The target is DNA-directed RNA polymerase subunit Rpo5.

Target sequence: MKREILKHQLVPEHVILNESEAKRVLKELDAHPEQLPKIKTTDPVAKAIGAKRGDIVKIIRKSPTAEEFVTYRLVQD

Starting minibinder sequence: SRRERFLEILARRLRRVGRREGVPVRALIEEDSDGNLVLVVPLADPREDPERPKVRYAQIILSEDGEVTILAKPYAGLIRRALRRALREFRAQ

Modelled complex:
Amino acid sequence: MKREILKHQLVPEHVILNESEAKRVLKELDAHPEQLPKIKTTDPVAKAIGAKRGDIVKIIRKSPTAEEFVTYRLVQD
Amino acid sequence: SRRERFLEILARRLRRVGRREGVPVRALIEEDSDGNLVLVVPLADPREDPERPKVRYAQIILSEDGEVTILAKPYAGLIRRALRRALREFRAQ
Repeated sequence: MKREILKHQLVPEHVILNESEAKRVLKELDAHPEQLPKIKTTDPVAKAIGAKRGDIVKIIRKSPTAEEFVTYRLVQD
Repeated sequence: SRRERFLEILARRLRRVGRREGVPVRALIEEDSDGNLVLVVPLADPREDPERPKVRYAQIILSEDGEVTILAKPYAGLIRRALRRALREFRAQ
């Protein structure tokens, strides 16, 4: 079990959502942005993609078996 | 850690209860920058065509002080039942 979980922690794709995408995701999750897990503006990947406070980032992880995990985080200071 | 042990029990129960053909049974546990643990579970959308189920990702967030947030409205009842049972199992250990 741990080996499978660790495989999914390689550097995954991070995509900043635009306003319409963010609204759709929050509605689908029935969530306020503050309920999302967090990623800091100082995070190396967040810096690399230019994420700013208040952005919602979609994180896409792929497993060796082609499984795909999608999560969302709120960027904060 | 205790929170990780709990989430592993919860993940196991969710994978057994929410199992559908064509839906991956794996779960992911990660940590955010505030120290929350996040369990990510791929679940089949019950409103979807069973021939090709659309997978949604439930996020269950466990704070350091033990608060649980469920980001998975269509599955909230399933998740709350699994949560109750996982808590009972965890406390029995």

Nothing here rests on a binding experiment; every structure and every outcome is a prediction.

The first round makes the binder mutation V38R, at a valine in the second strand that rests against target P37. Is the predicted effect on binding a gain, a loss or neutral? A large loss, so the starting design remains the parent, the design on which the next mutation is made. The variant cannot be placed reliably on the target. A long, charged arginine probably fits poorly where a compact, nonpolar side chain meets the proline ring.

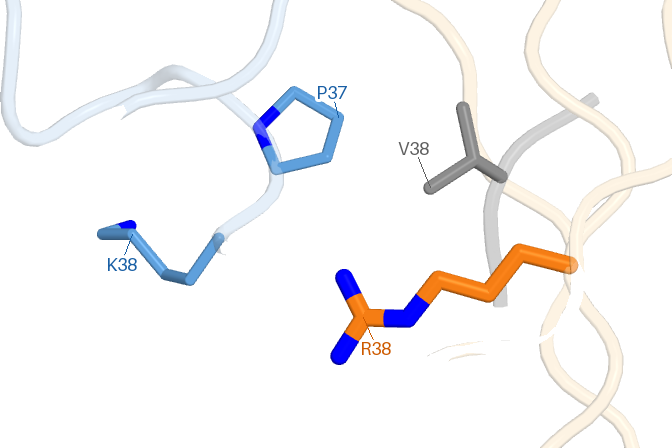
V38R beside target P37 and K38, with the old side chain in gray, the new one in orange and target residues in blue. Only one of the repeated predictions is pictured each time, with dashes for its possible hydrogen bonds; the text follows the consensus of the predictions, so the two can differ.

Binder R56, in the third strand, only grazes target E28. Will R56Y let the binder engage the target more strongly? No, about as strongly, by prediction, and the parent stays. The tyrosine also grazes E28, while binder K54 picks up a salt bridge to that glutamate. The arginine's charge seems to contribute little.

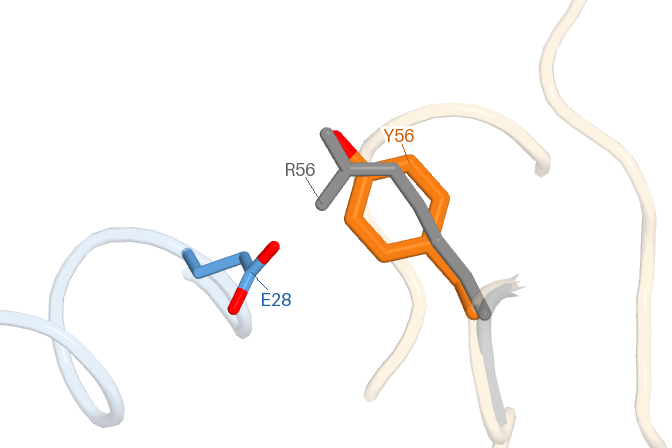
R56Y near target E28.

K73H changes a binder loop lysine that lies against target D30. Would this variant be expected to bind more weakly than the parent, or more strongly? Probably neither; they are roughly equal, and the lysine stays. Histidine lies against D30 too, which suggests that either side chain can supply this contact.

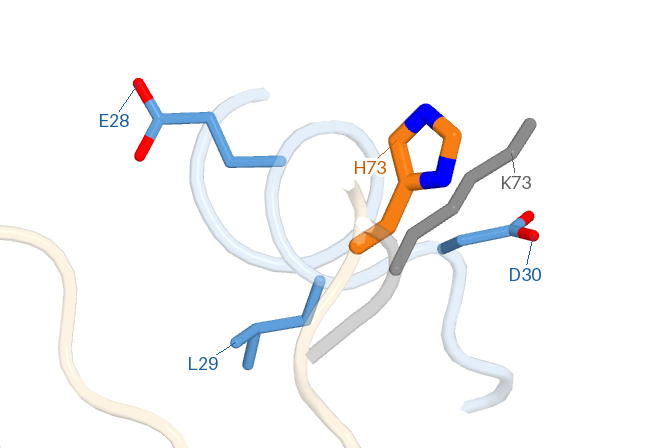
K73H with target E28, L29 and D30.

Next along that loop, binder P74 has no lasting contact with the target. Would you call P74R a gain, a loss or neutral for predicted binding? A gain, and it becomes the parent. The arginine makes no lasting contact either, but binder A72 and K73 now form backbone-to-backbone hydrogen bonds with target L29 and E28, respectively, and binder L71 reaches target A31. Binder Y57 loses its packing and hydrogen bond with target E68. Removing the rigid proline may let the loop settle against the target.

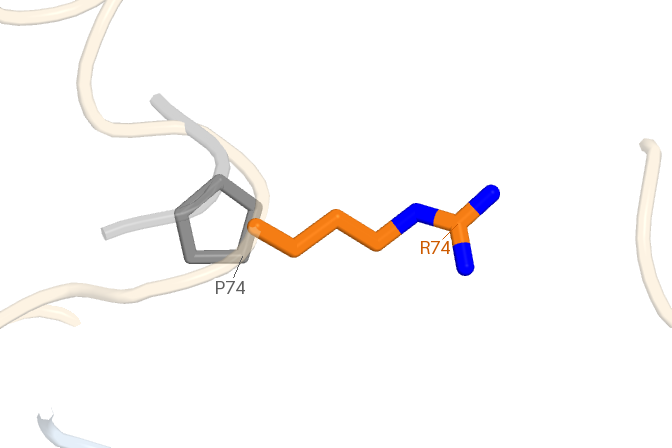
P74R, with no target residue close enough to draw.

Binder E30, in the first strand, forms salt bridges with target R61 and R73. Will E30Y strengthen the modelled binding? No, it weakens it greatly and is dropped. The tyrosine rests against target P37, T71 and R73, but cannot pair charges with the arginines. The salt bridge from binder R26 to target E67 also disappears, as do hydrogen bonds from binder E31 and Q59 to target R73 and Y72. The bulky ring probably disturbs its neighbours.

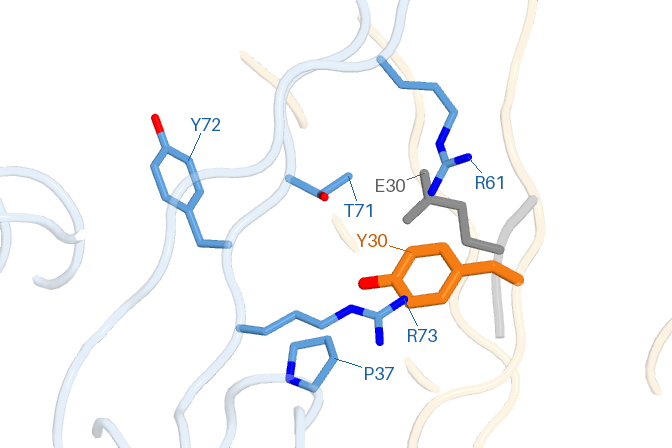
E30Y among target P37, R61, T71, Y72 and R73.

R56H returns to the binder arginine that skims target E28. Would predicted binding be weaker than the parent's, or stronger? Roughly equal, so the parent is unchanged. The histidine forms a hydrogen bond to E28, but such a bond may do little more than replace one with water.

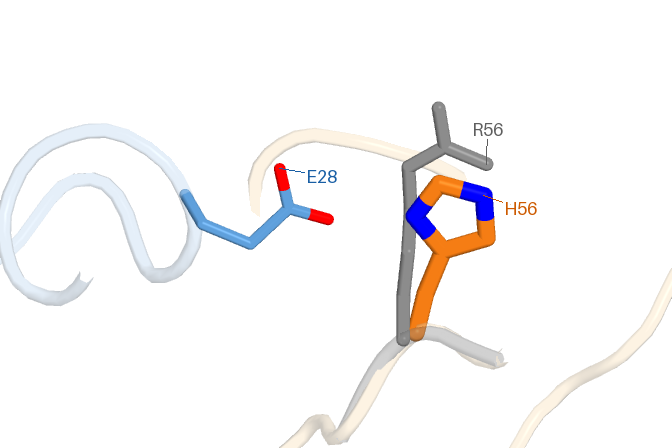
R56H next to target E28.

Binder Y57, in the third strand, lies against target F69 and V70. Is Y57F a gain, a loss or neutral for computed binding? A loss, and the tyrosine stays. Phenylalanine keeps the contact with V70 but not F69, and binder K73 leaves target D30. The hydroxyl has no hydrogen bond to the target in this parent, so its role may be to help position the ring.

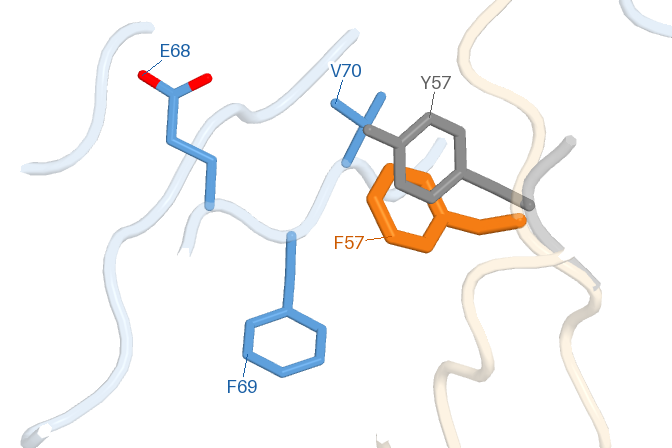
Y57F with target E68, F69 and V70.

V38A shortens the binder valine that sits on target P37. Will it let the binder engage more strongly? No, far less strongly in the prediction, and it is discarded. No dependable binding arrangement emerges. Taken with V38R, this suggests that the position needs enough nonpolar bulk to cover the proline, in a compact shape.

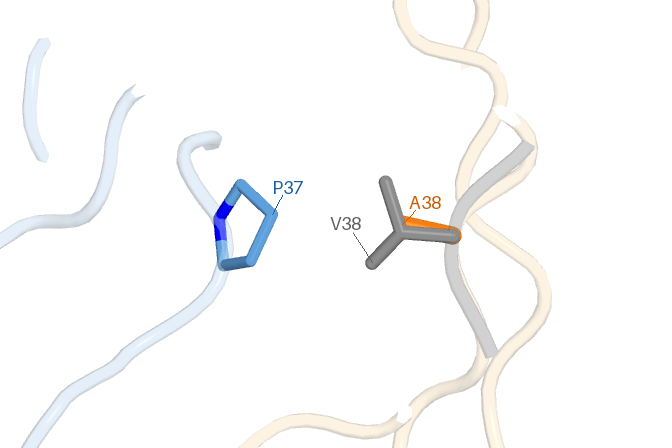
V38A facing target P37.

Y57R puts arginine in place of the binder tyrosine touching target F69 and V70. Would you expect weaker or stronger binding? Much weaker, the prediction says, so the parent stands. Arginine touches V70 but loses F69, as phenylalanine does. The larger penalty may come from putting a flexible, charged side chain on a nonpolar patch.

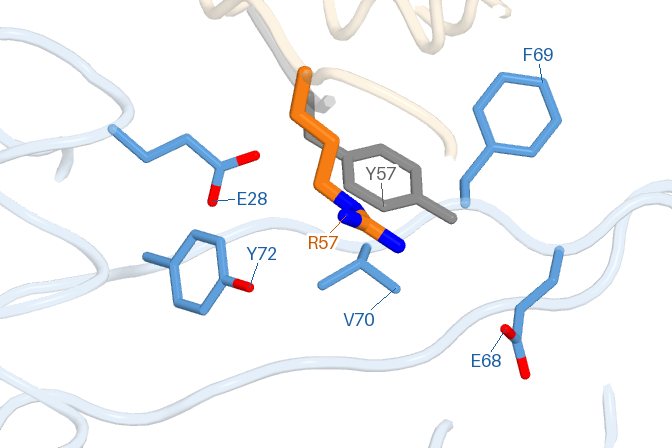
Y57R with target E28, E68, F69, V70 and Y72.

The next round is E30L+R56H+L71V. In the parent, binder E30 pairs with target R61 and R73, binder R56 brushes target E28, and binder L71, in the fourth strand, nestles among target L29, A31, Q35 and L36. Is this a predicted gain, a loss or neutral? A large loss, with no reliable placement, and none of the mutations is kept. R56H alone is neutral, so suspicion falls on the lost charge at 30 and the shorter side chain at 71, whose effects cannot be separated here.

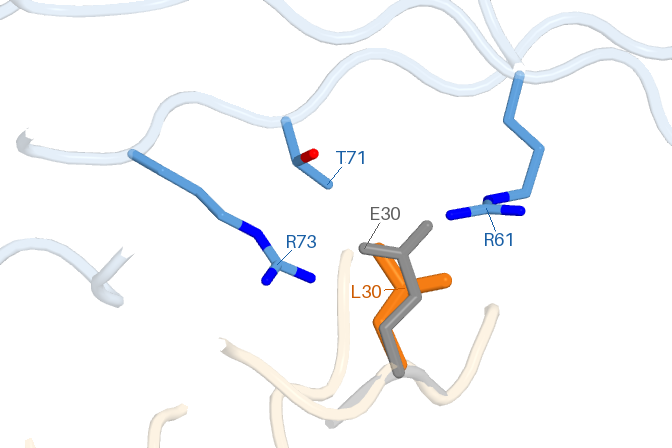
E30L, with the variant laid onto the parent's pose, near target R61, T71 and R73.

E30S gives the binder a small polar residue in place of the glutamate bridging target R61 and R73. Will it engage more strongly? No, it is predicted to bind less strongly, and the glutamate stays. Serine hardly reaches either arginine. With both a small and a large neutral replacement faring worse, the negative charge is likely what matters.

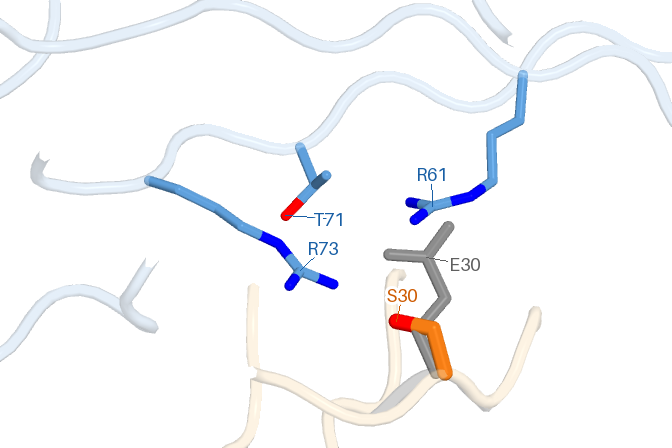
E30S with target R61, T71 and R73.

L28M+Y57R+I61V alters binder strand residues that touch target F69, target F69 and V70, and target P37, respectively. Would the variant bind more weakly than the parent, or more strongly? More weakly, by prediction, and it is set aside. Binder M28 keeps F69 and adds target R61, while binder V61 keeps P37. Binder R57 holds V70 and makes a backbone hydrogen bond to target E28, and binder L71 loses target A31. The setback is milder than with Y57R alone, so the accompanying mutations may partly compensate.

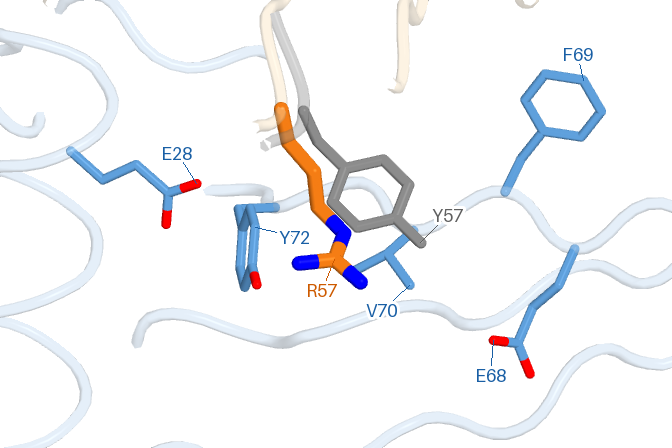
Y57R in the combined variant, with target E28, E68, F69, V70 and Y72.

Now consider E31Y+D32Q+Q59W. The backbone of binder E31 hydrogen-bonds to target R73. Binder D32 touches target P37 and K38 and bonds to the latter's backbone, while binder Q59 touches target T71 and bonds to the backbone of target Y72. Gain, loss or neutral for modelled binding? A large loss, and the parent stays. No trustworthy complex is found. Disrupted hydrogen bonds or crowding by tryptophan could be responsible, but no single mutation can be blamed.

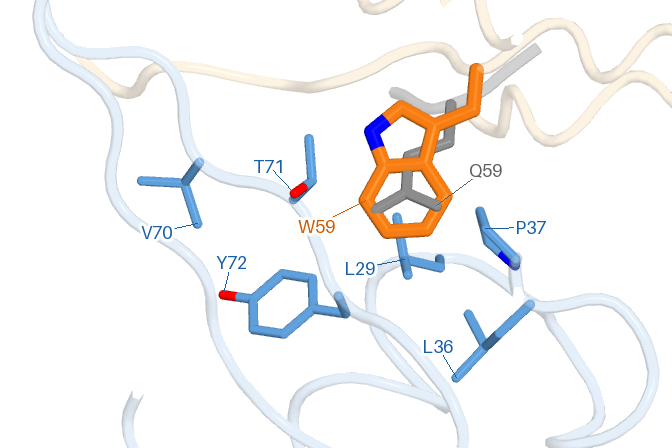
Q59W with target L29, L36, P37, V70, T71 and Y72.

L71P replaces the binder leucine seated among target L29, A31, Q35 and L36. Will the binder hold on more strongly? No, far less strongly in the computation, so the leucine is retained. The variant finds no convincing position on the target. Proline has less reach and lacks a backbone NH, so it probably both empties this patch and distorts the strand.

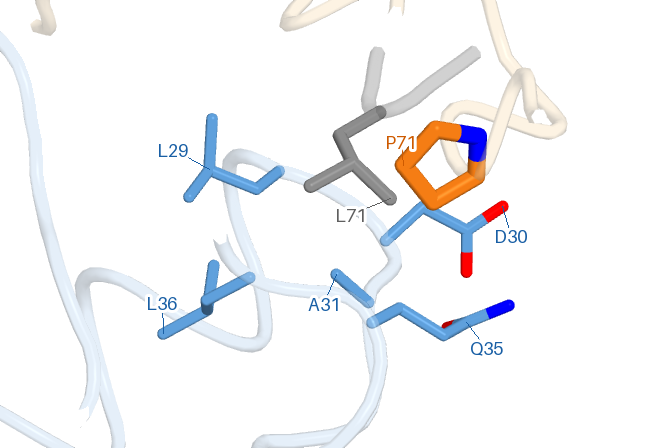
L71P beside target L29, D30, A31, Q35 and L36.

P46L changes a binder loop proline with no persistent target contact. Would you expect weaker or stronger binding? Stronger, according to the prediction, and this is the new parent. The leucine makes no persistent contact either, but binder V40 now touches target F69. The benefit is presumably indirect, perhaps because a freer loop lets the nearby strand adjust.

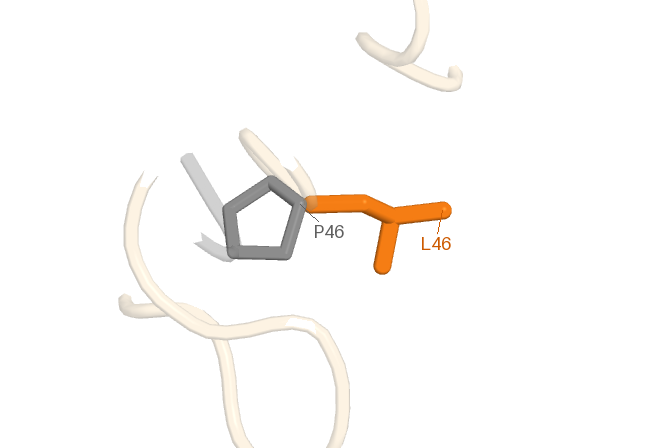
P46L, with no target residue near enough to show.

V38Y brings an aromatic ring to the binder position resting on target P37. Is it a predicted gain, a loss or neutral? A loss, and the valine stays. Tyrosine keeps P37 and also touches and hydrogen-bonds to target R73. Binder S33 gains a hydrogen bond to the backbone of target K40, and binder D34 a salt bridge to its side chain. These added contacts do not explain the result; valine may simply fit the space better.

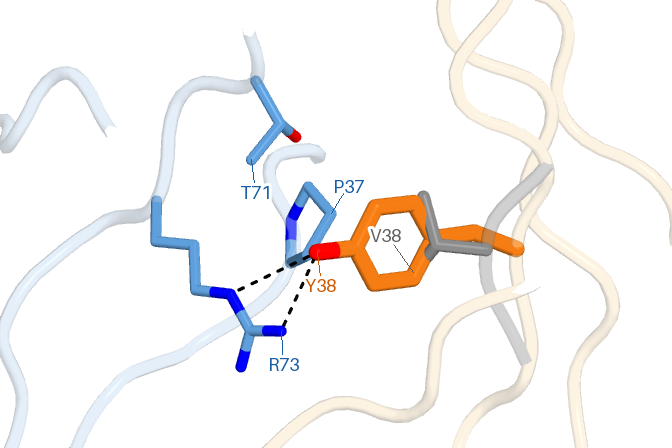
V38Y with target P37, T71 and R73.

Binder V40, in the second strand, touches target F69 and T71. Will V40A let the binder engage more strongly? Yes, more strongly in the model, and it becomes the parent. Alanine keeps only F69, and binder E30 gains a hydrogen bond to T71. Binder Q59 loses its own bond to T71, and binder Y57 loses contact with F69. The smaller side chain may give the glutamate room to approach the threonine.

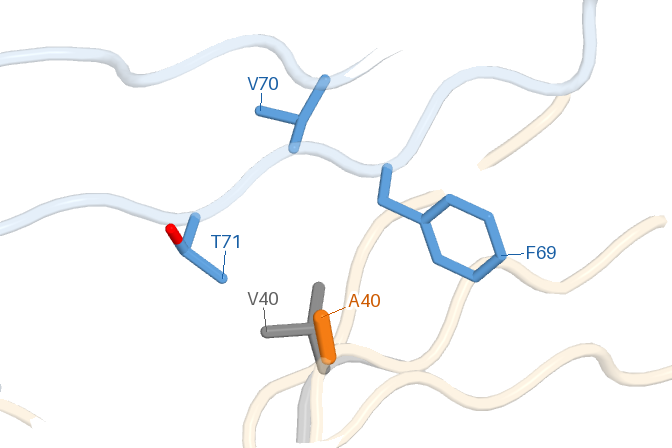
V40A opposite target F69, V70 and T71.

K54P+I61V+E67R changes binder I61, which touches target P37, along with binder K54 in a loop and binder E67 in the fourth strand, neither in steady contact. Would this variant bind more weakly or more strongly? More strongly, as predicted here, and the whole set is carried forward. Binder V61 still touches P37, and the other new residues find no steady partner. The contacts offer no explanation, and no one mutation can take the credit.

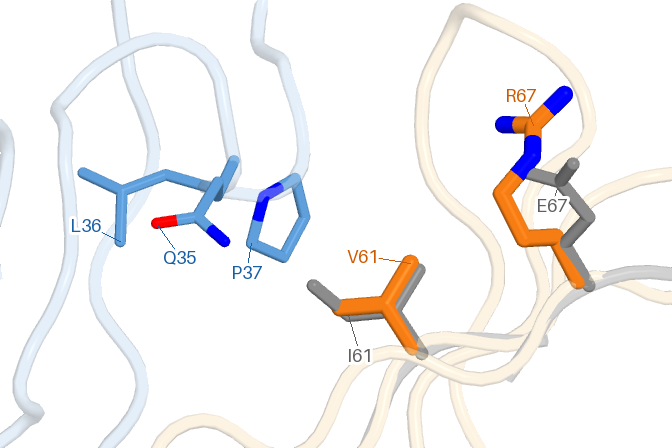
I61V and E67R, with target Q35, L36 and P37.

D34N removes the charge from a binder loop residue that leans on target K38. Is the predicted result a gain, a loss or neutral? Neutral, so the parent stays. Asparagine keeps K38 and hydrogen-bonds to target Q76, while binder S33 bonds to the backbone of target K40. The new bonds may merely offset a weaker attraction to the nearby lysines.

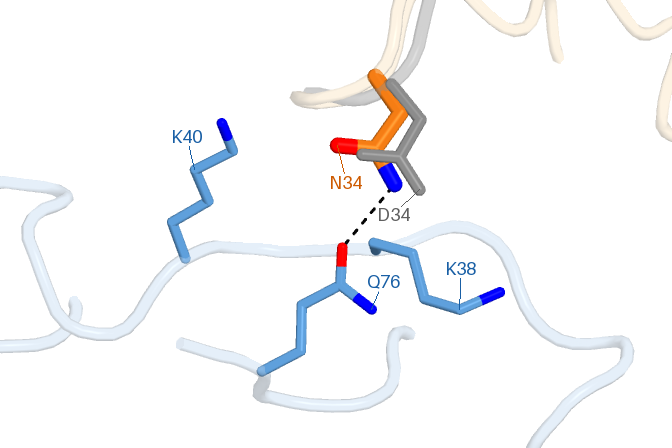
D34N with target K38, K40 and Q76.

The best design overall carries V40A+P46L+K54P+I61V+E67R+P74R. It is predicted to bind far better than the start, with a confidently modelled interface.

Final sequence: SRRERFLEILARRLRRVGRREGVPVRALIEEDSDGNLVLAVPLADLREDPERPPVRYAQIVLSEDGRVTILAKRYAGLIRRALRRALREFRAQ

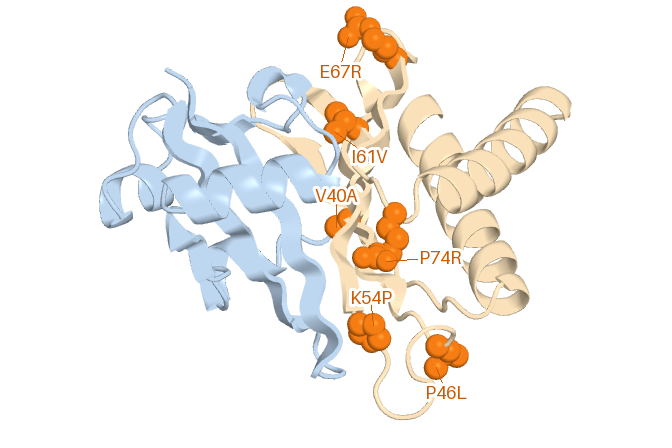
The final complex, with the target in pale blue, the binder in pale orange and side chains that differ from the start as orange spheres.

Against this target, the predictions favor a glutamate at binder position 30 to pair with target R61 and R73, a compact valine at 38 over target P37, a tyrosine at 57 against target V70, and a leucine at 71 against target L29, Q35 and L36. Alanine is preferred to valine at binder position 40, beside target F69. The best design also keeps the salt bridge from binder R26 to target E67, and hydrogen bonds involving backbone atoms from binder residues 31 to 33, 59, 72 and 73, though their individual worth is untested.

Binder positions 34, 56 and 73 tolerate the replacements tried, and loops outside direct contact deserve attention, since replacing proline at 46 or 74 improves predicted binding. The predictions disfavor neutralizing position 30, shrinking or enlarging 38, replacing the tyrosine at 57 and putting proline in the strand at 71. They also caution against judging a mutation by added contacts alone.